Q: A proline followed by a pair of glutamates marks this site on bacterial 3-methyl-2-oxobutanoate hydroxymethyltransferase. The target sequence is: MKNILLTFAILFSAFVSAQANEVDVKNTINLFFDAFHKQDSVQLKAVATNTVILQTIGADKDGNTVVKTESYSDFIKNIVSIPEEVNFKEKLTSYTIKIDGDMANAWTEYEFWLNGKFSHCGVNSFQLFKDNGEWKIIYLIDTRRKKGCN

The starting antibody Fv is: VH: EVQLVESGPALVKPTQTLTLTCSFSGFSLIFSILILSWIRQPPGKALEWLALIIILPDSEYITYSSSLKTRLTISKDTSKSQVVLTMTNMDPVDTATYYCARKGRNHPEFPENRNLWGRGTLVTVSS VL: QPVLTQPPSASGTPGQRVTISCSGSSSNNGELKFSWYQQVPGTAPKLLIYGDERDHSGVPDRFSGSKSATSASLAISGLQSEDEADYYCAAWDSSDKIVMVFGGGTKLTVL

In silico complex, binder last:
């Protein structure tokens, strides 16, 4: 009886802790997009490490699939430069999160909208690391397409 | 920093179609949005806005001056970092300096000026 | 599209404060987003004021702006001879489609 109750208490604590970690990863991703939509350079810096890498997969001029890289500082500079007359929105349509200790990844499907008009959809692939109790983005790569959405 | 250069013919005959190119450099479209306008100024007269384009790598948003929209077409070629304006049925009253201009929001952390105009290109419409 | 009205001319002497008005109407019930451009003859215009703030730190502090839903004002304090130029108000109207318009311009003479 005592050993069975202790075993259940240990297992329940582990499940609660795993759920809290997954929620915390999701919260970091949502803070990133909140900062993106608010054009908040301070919050954009806060959700990522100093060495975060941003990439996208696209085609070069010859039609070859390539990876393109942009520095996070250039990304922030370009986001804060968008005039207020431009209404842009990235809508996340799903989250799949995997956690192993202080490492996490997230697979988020998304739609991008510009001034109320659908632009494109795709997937964000995030890598995160837990830094002193806080999840931080260390890597983001995305795909973009106009067909096969929804 | 973004740089803008207008190019096109200095002389166009009445009824011909004008094609102007705005070449931009110093800007990455990987995760960014670029806003460009075309503006003209007849000699000694006021500035007149013609059109704008909001550019993403895979899409755009375009608006035109209501009085000129039947004569105007704007397009992009992101592989060449260019925006092209076409204006049909040119008339001597369309003689003007044509400008390409970027609209952006400046930010104290990034002190580069993001509201820049090209030098303009004079287009004369004459027989 | 909205129509913007500004006086065709203004004048002042060095050291004075000069204001230039701009009034307009939206094509819808929306709010206009005003801006002010300076054009020295023979050069491209440059943005001075967006909304009620200087565009960037290179714009002298003596330039300031005010705004309401349908009007704007440019003020130049401590007027200097190099302030002699054409001044254009402009407005962005995003109530339906994003469009822009310019006023007729004001020629500022420094006496």
């Amino acid at each position: 009886m005592k050993n069975i109750l202790l075993t259940f208490a240990i297992l329940f604590s582990a499940f609660v802790s795993a759920q809290a970690n997954e929620v915390d990863v999701k919260n970091t991703i949502n803070l990133f997009f909140d900062a993106f939509h608010k054009q908040d350079s301070v919050q954009l810096k806060a959700v990522a490490t100093n060495t975060v890498i941003l990439q996208t997969i696209g085609a070069d001029k010859d039609g070859n699939t390539v990876v393109k890289t942009e520095s996070y500082s250039d990304f922030i500079k370009n986001i804060v430069s968008i005039p207020e007359e431009v209404n842009f929105k990235e809508k996340l349509t799903s989250y799949t999160i995997k956690i192993d200790g202080d490492m996490a990844n997230a697979w988020t499907e998304y739609e991008f909208w510009l001034n109320g008009k659908f632009s494109h959809c795709g997937v964000n692939s995030f890598q995160l690391f837990k830094d002193n109790g806080e999840w931080k983005i260390i890597y983001l790569i995305d795909t973009r397409r106009k067909k096969g959405c929804n | 920093e973004v740089q803008l250069v207008e190019s096109g013919p200095a002389l166009v005959k009445p009824t011909q179609t004008l094609t102007l190119t705005c070449s931009f450099s110093g800007f990455s479209l990987i995760f960014s949005i670029l806003i460009l306008s075309w503006i003209r100024q007849p000699p000694g007269k006021a500035l007149e806005w013609l059109a704008l384009i909001i550019i993403l790598p895979d899409s755009e948003y375009i608006t035109y001056s209501s009085s000129l929209k039947t004569r105007l077409t704007i397009s992009k070629d992101t592989s060449k970092s260019q925006v092209v304006l076409t204006m049909t049925n040119m008339d001597p009253v369309d003689t003007a300096t044509y400008y390409c201009a970027r609209k952006g929001r400046n930010h104290p952390e990034f002190p580069e000026n993001r509201n820049l105009w090209g030098r303009g290109t004079l287009v004369t419409v004459s027989s | 599209q909205p129509v913007l009205t500004q006086p065709p001319s203004a004048s002042g002497t060095p050291g004075q404060r000069v204001t230039i008005s701009c009034s307009g109407s939206s094509s819808n019930n929306g709010e206009l987003k005003f801006s002010w451009y300076q054009q020295v003859p023979g050069t491209a215009p440059k943005l001075l004021i967006y909304g009620d703030e200087r565009d960037h730190s290179g714009v002298p502090d003596r330039f300031s702006g005010s705004k309401s839903a349908t009007s704007a004002s440019l003020a130049i304090s401590g007027l200097q001879s190099e302030d002699e130029a054409d001044y254009y108000c402009a407005a962005w109207d995003s109530s339906d489609k994003i469009v822009m318009v310019f006023g007729g311009g004001t020629k500022l003479t420094v006496l």

How should I read each step?

A: The structures and the direction of every binding change are computed, and no measurement confirms them. Each step is compared with the incumbent, the best design so far. Numbering is sequential along each chain. Antibody residues are labelled heavy or light; all others are the target's.

Q: Evaluate heavy Ile35→Phe: better binder, worse binder, or equivalent?

A: A better binder, by prediction, and the new incumbent. Both side chains at this CDR-H1 position rest against Pro83 and Val86, but the ring may cover that nonpolar patch more fully. Contacts elsewhere also shift, with the heavy Asp58 backbone gaining hydrogen bonds to Ser119 and His120.

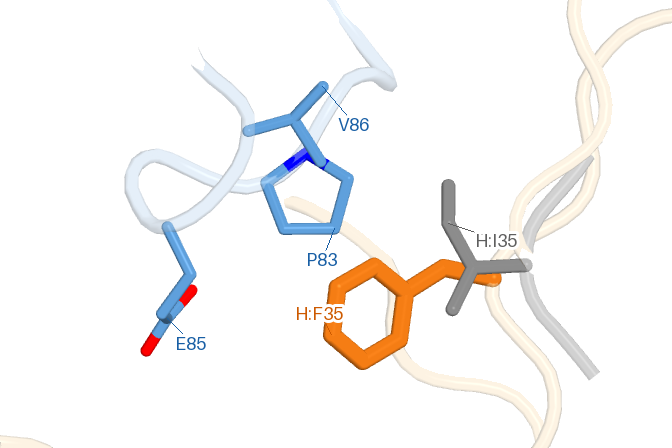
Heavy Ile35→Phe, with the old side chain gray, the new one orange, and target Pro83, Glu85 and Val86 blue. In every panel, a dashed line is a polar contact in that particular model; a bond that most other predictions lack is treated as absent in the text.

Q: Does light Lys33→Tyr favour or disfavour binding?

A: It is predicted to disfavour binding, so lysine stays. In CDR-L1, lysine lies against Glu84. Tyrosine also reaches Glu85, but its bulky, uncharged ring may suit this acidic pair poorly. Heavy Asp58 also loses backbone hydrogen bonds.

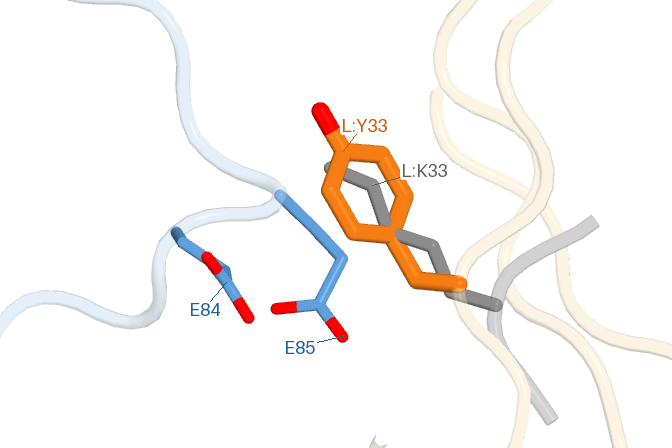
Light Lys33→Tyr beside target Glu84 and Glu85.

Q: Would light Tyr50→Ile leave binding unaffected?

A: Yes, essentially unaffected in the model, and the incumbent stands. This framework tyrosine hydrogen-bonds to Glu84 and Glu85, whereas isoleucine makes no lasting contact, so those bonds appear dispensable.

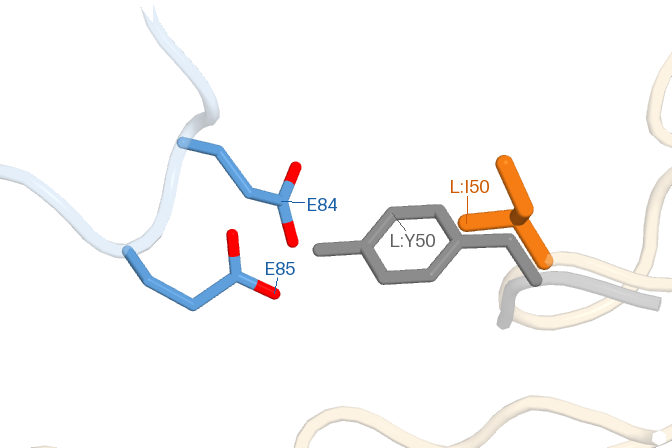
Light Tyr50→Ile near target Glu84 and Glu85.

Q: Are heavy Leu56→Asp, Ser59→Ala and Asn113→Leu together deleterious?

A: No, they are predicted to be neutral and are not kept. In CDR-H2, heavy Asp56 trades contact with Phe112 and Leu114 for a hydrogen bond to Ser119, while heavy Ala59 touches Ser119 without serine's bonds to it and His120. In CDR-H3, heavy Leu113 replaces a bond to the Lys77 backbone with simple contact. Gains and losses may cancel.

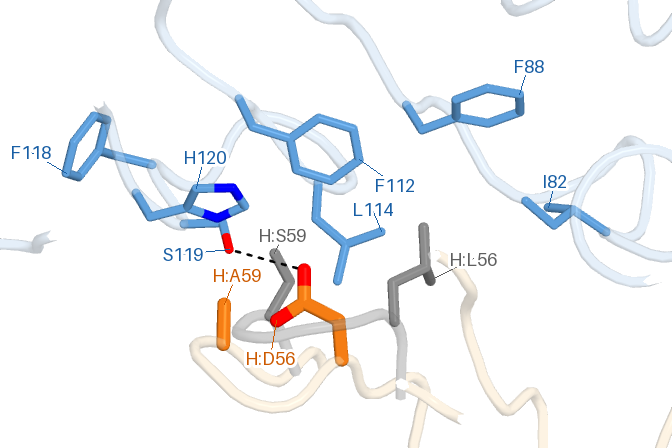
Heavy Leu56→Asp and Ser59→Ala among target Phe112, Leu114, Ser119 and His120.

Q: Is heavy Ser59→Tyr better, worse or equivalent?

A: A worse binder, as modelled, so serine remains. Tyrosine leans on Leu114 and Ser119 but forfeits the hydrogen bonds to Ser119 and His120, and heavy Leu56 loses Phe112. Since alanine is tolerated alongside other substitutions, bulk may matter more than the lost bonds.

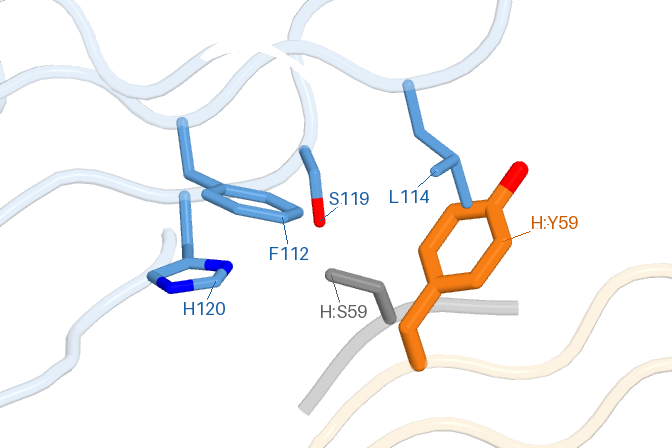
Heavy Ser59→Tyr with target Phe112, Leu114, Ser119 and His120.

Q: Comment on whether heavy Arg105→Gln favours or disfavours binding.

A: It is predicted to do neither and is set aside. This CDR-H3 residue stays against Ser81 and exchanges a hydrogen bond to Gln39 for one to the Glu84 backbone, plausibly an even trade.

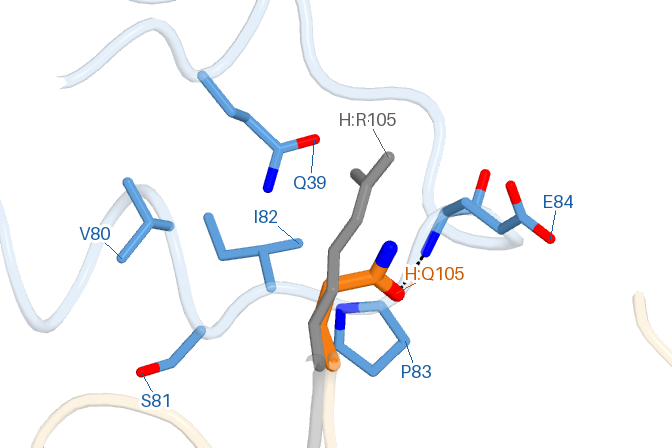
Heavy Arg105→Gln with target Gln39, Ser81 and Glu84.

Q: Is it true that heavy Gly104→Val would leave binding unaffected?

A: No, predicted binding rises, making this the incumbent. Like glycine, valine only grazes Ser81 and Pro83, so its own contacts do not explain the gain. Its branched side chain may steady CDR-H3, where heavy Arg105 gains a backbone-to-backbone hydrogen bond with Ser81 and heavy Glu109 a bond to Ser41.

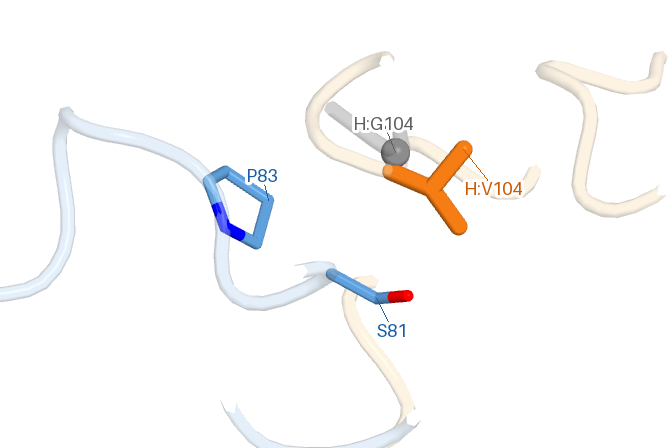
Heavy Gly104→Val beside target Ser81 and Pro83.

Q: Is combining heavy Ile33→Phe, heavy Pro57→Arg and light Ser94→Val deleterious?

A: No, it is computed to be advantageous, and all three join the incumbent. Heavy Phe33 in CDR-H1 keeps Asn78 and Ile82 and adds Ser81 and Pro83. Heavy Arg57 in CDR-H2 reaches Phe36, which proline does not, though it brings a positive charge near Arg144. Light Val94 in CDR-L3 firms up a glancing contact with Glu85. Broader packing may explain the gain, but no single substitution can take the credit.

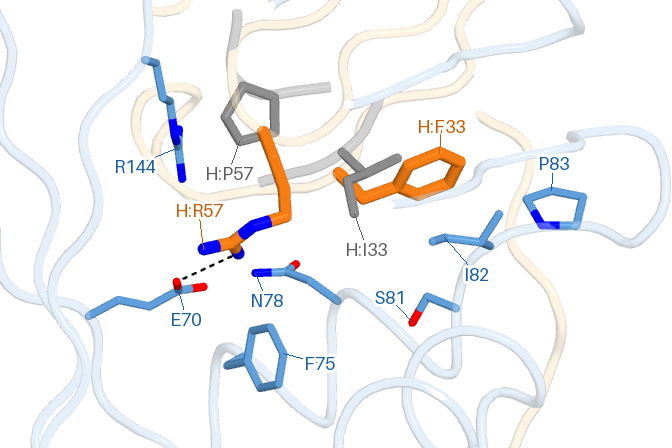
Heavy Ile33→Phe and Pro57→Arg with target Asn78, Ser81, Ile82, Pro83 and Arg144.

Q: Evaluate heavy Ile54→Val: better, worse or equivalent?

A: Equivalent, by prediction, so isoleucine stays. Either side chain reaches Val86 from CDR-H2, suggesting that the extra carbon adds little.

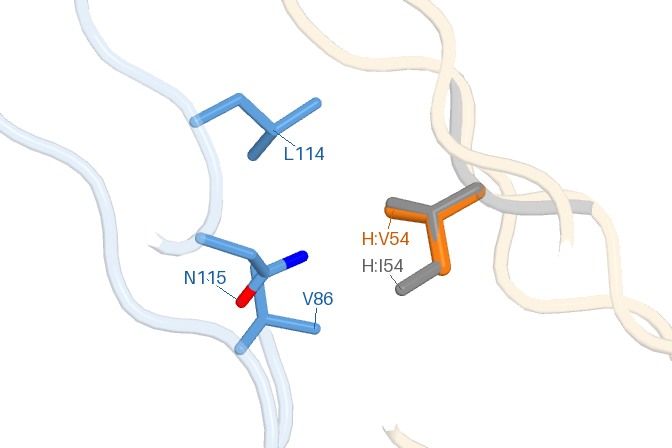
Heavy Ile54→Val near target Val86, Leu114 and Asn115.

Q: Does heavy Phe33→Gln favour or disfavour binding?

A: Neither, in the model, and phenylalanine is retained. Glutamine loses Pro83 but still meets Asn78, Ser81 and Ile82. Its new hydrogen bond to the Ser81 backbone may compensate for the missing ring.

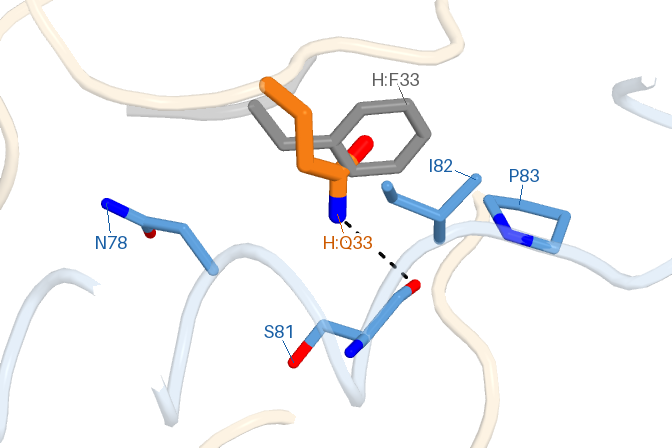
Heavy Phe33→Gln with target Asn78, Ser81, Ile82 and Pro83.

Q: Would heavy Phe33→Leu, heavy Tyr61→Ala and light Lys33→His together leave binding unaffected?

A: Yes, predicted binding is essentially unaffected, and the incumbent holds. Heavy Leu33 loses Pro83, and heavy Ala61 in CDR-H2 keeps Leu114 but loses Asn115 and Lys117. Light His33 adds hydrogen bonds to Glu84 and Glu85, perhaps offsetting the reduced packing.

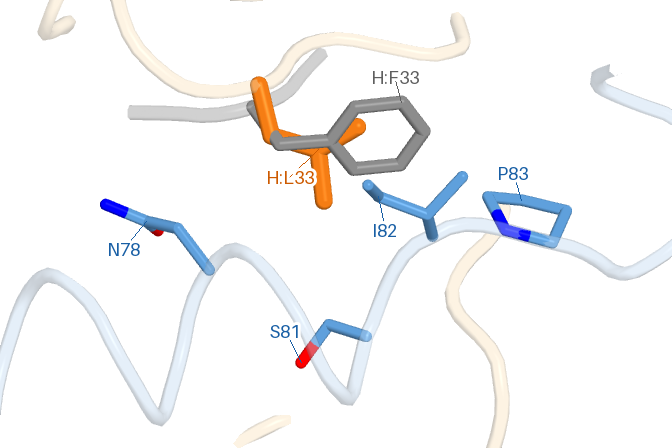
Heavy Phe33→Leu with target Asn78, Ser81, Ile82 and Pro83.

Q: Is light Tyr50→Arg deleterious?

A: No, it is neutral as computed, and is not adopted. Arginine might seem suited to Glu84 and Glu85, yet it gives up tyrosine's hydrogen bonds to them and finds no stable partner on the target.

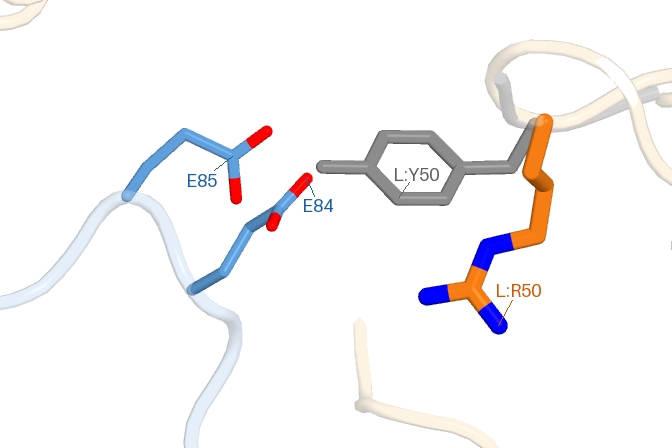
Light Tyr50→Arg near target Glu84 and Glu85.

Q: Does heavy His107→Phe make a better, worse or equivalent binder?

A: An equivalent one is predicted, so histidine stays. Either ring sits against Val80 from CDR-H3, and phenylalanine's added contact with polar Ser41 seems to bring little.

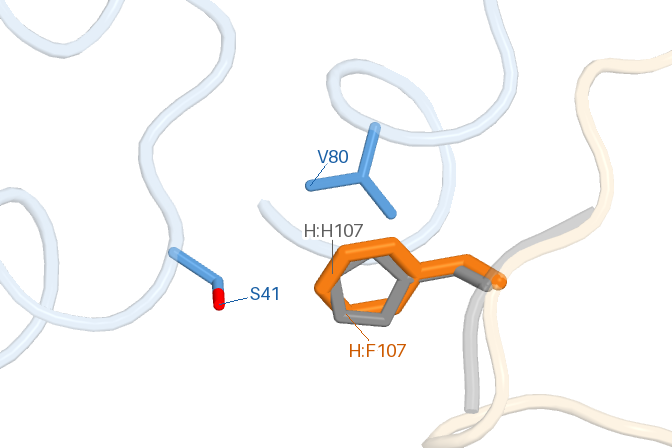
Heavy His107→Phe beside target Ser41 and Val80.

Q: Do heavy Phe31→Gly, Phe110→Ile and Asn113→Tyr together favour or disfavour binding?

A: They are expected to do neither, and none is kept. Heavy Phe31 in CDR-H1 has no persistent contact to lose. In CDR-H3, heavy Ile110 keeps Lys77 and Val80 while swapping Ile76 for Ser81, and heavy Tyr113 touches Ser81 without asparagine's hydrogen bond. The target helix stays covered, which may suffice.

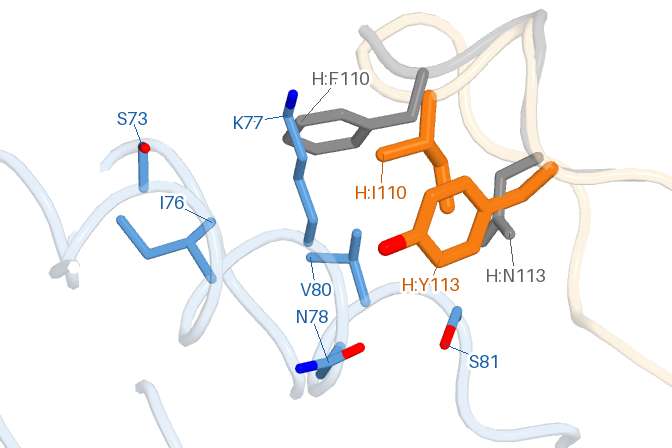
Heavy Phe110→Ile and Asn113→Tyr along target Ile76, Lys77, Val80 and Ser81.

Q: Is it true that heavy Glu109→Gln would leave binding unaffected?

A: Yes, essentially unaffected by prediction, and glutamate remains. The amide keeps the hydrogen bond to Ser41 but loses the salt bridge with Lys45, implying that this charge pair contributes little.

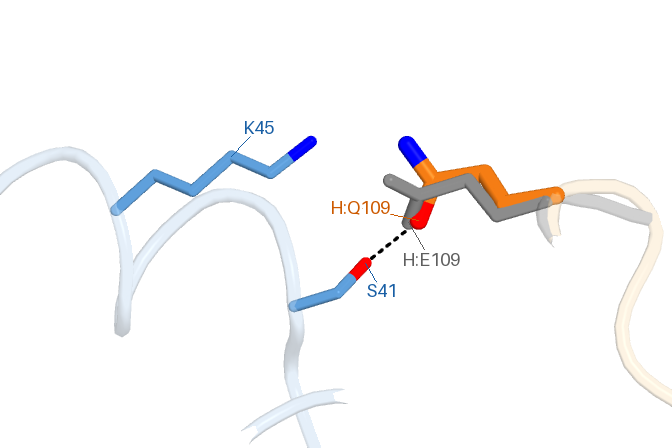
Heavy Glu109→Gln beside target Ser41 and Lys45.

Q: Are heavy Phe31→Leu, Leu56→Phe and Arg105→Tyr jointly deleterious?

A: No, they are modelled as neutral, leaving the incumbent in place. Heavy Leu31 finds Glu70, and heavy Phe56 adds Phe36 and Ile79 to leucine's contacts with Ile82, Phe88 and Phe112. Heavy Tyr105, however, loses Pro83, Glu84 and a hydrogen bond to the Ile82 backbone, possibly cancelling those gains.

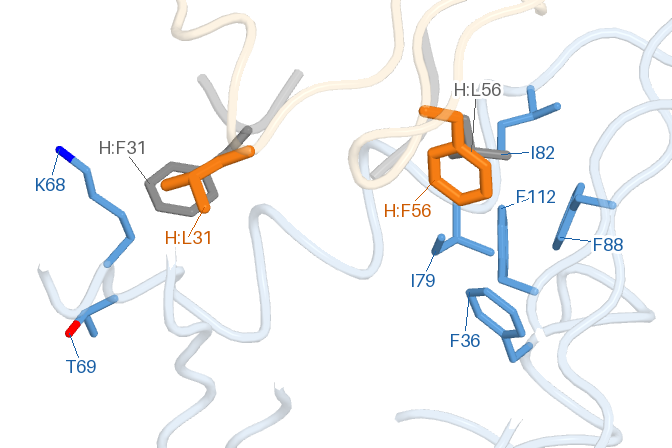
Heavy Leu56→Phe and Phe31→Leu with target Phe36, Ile79, Ile82, Phe88 and Phe112.

Q: Evaluate light Lys33→Arg: better, worse or equivalent?

A: Equivalent in predicted binding, so lysine stays. Both positive side chains lie against Glu84 and Glu85, and arginine's salt bridge with Glu84 yields no evident advantage.

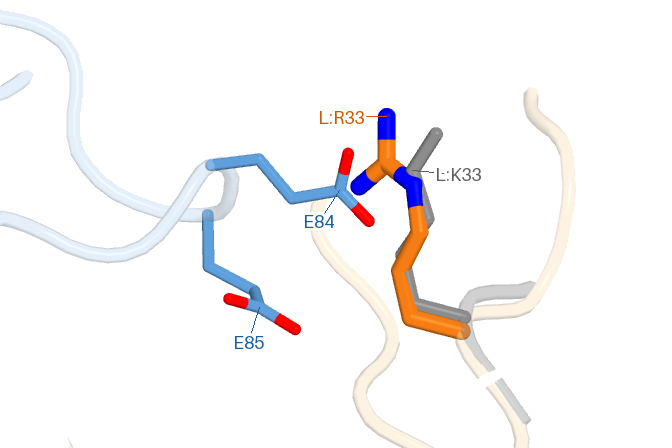
Light Lys33→Arg beside target Glu84 and Glu85.

Q: Which design is best overall?

A: The one carrying heavy Ile33→Phe, Ile35→Phe, Pro57→Arg and Gly104→Val, plus light Ser94→Val. It is predicted to bind far better than the start, and its interface is modelled with confidence. Its sequence is: VH: EVQLVESGPALVKPTQTLTLTCSFSGFSLIFSFLFLSWIRQPPGKALEWLALIIILRDSEYITYSSSLKTRLTISKDTSKSQVVLTMTNMDPVDTATYYCARKVRNHPEFPENRNLWGRGTLVTVSS VL: QPVLTQPPSASGTPGQRVTISCSGSSSNNGELKFSWYQQVPGTAPKLLIYGDERDHSGVPDRFSGSKSATSASLAISGLQSEDEADYYCAAWDVSDKIVMVFGGGTKLTVL

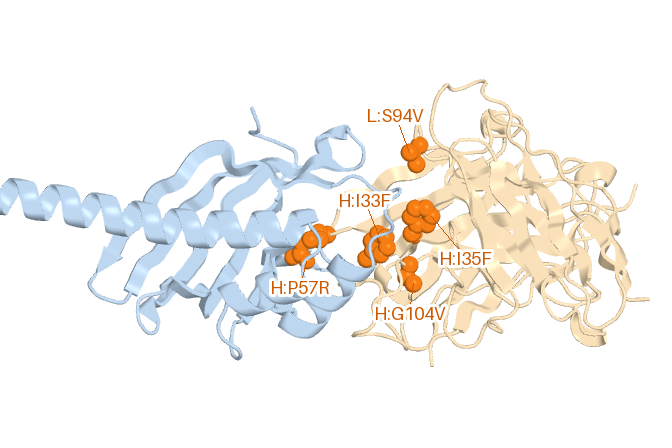
The whole final complex, with the target pale blue, the binder pale orange, and side chains that differ from the start as orange spheres.

Q: What does this target want from a binder?

A: The predictions favour nonpolar coverage of Ser81 through Val86, where a helix gives way to a loop. The clearest evidence supports an aromatic ring at heavy 35 and valine in place of glycine at heavy 104. Heavy Phe33, heavy Arg57 and light Val94 help as a group, although glutamine serves about equally at heavy 33.

Around that core, the favoured design sets hydrophobic heavy Leu56 against Ile82, Phe88 and Phe112, and heavy Phe110 along the helix, though both tolerate replacement in combinations. The predictions prefer a small residue at heavy 59, beside Ser119 and His120, and lysine or arginine, possibly histidine, at light 33, facing Glu84 and Glu85. They disfavour tyrosine at both positions. The polar contacts of light 50 and the salt bridge at heavy 109 appear optional, so fit and loop shape seem to matter more here than added charge pairs.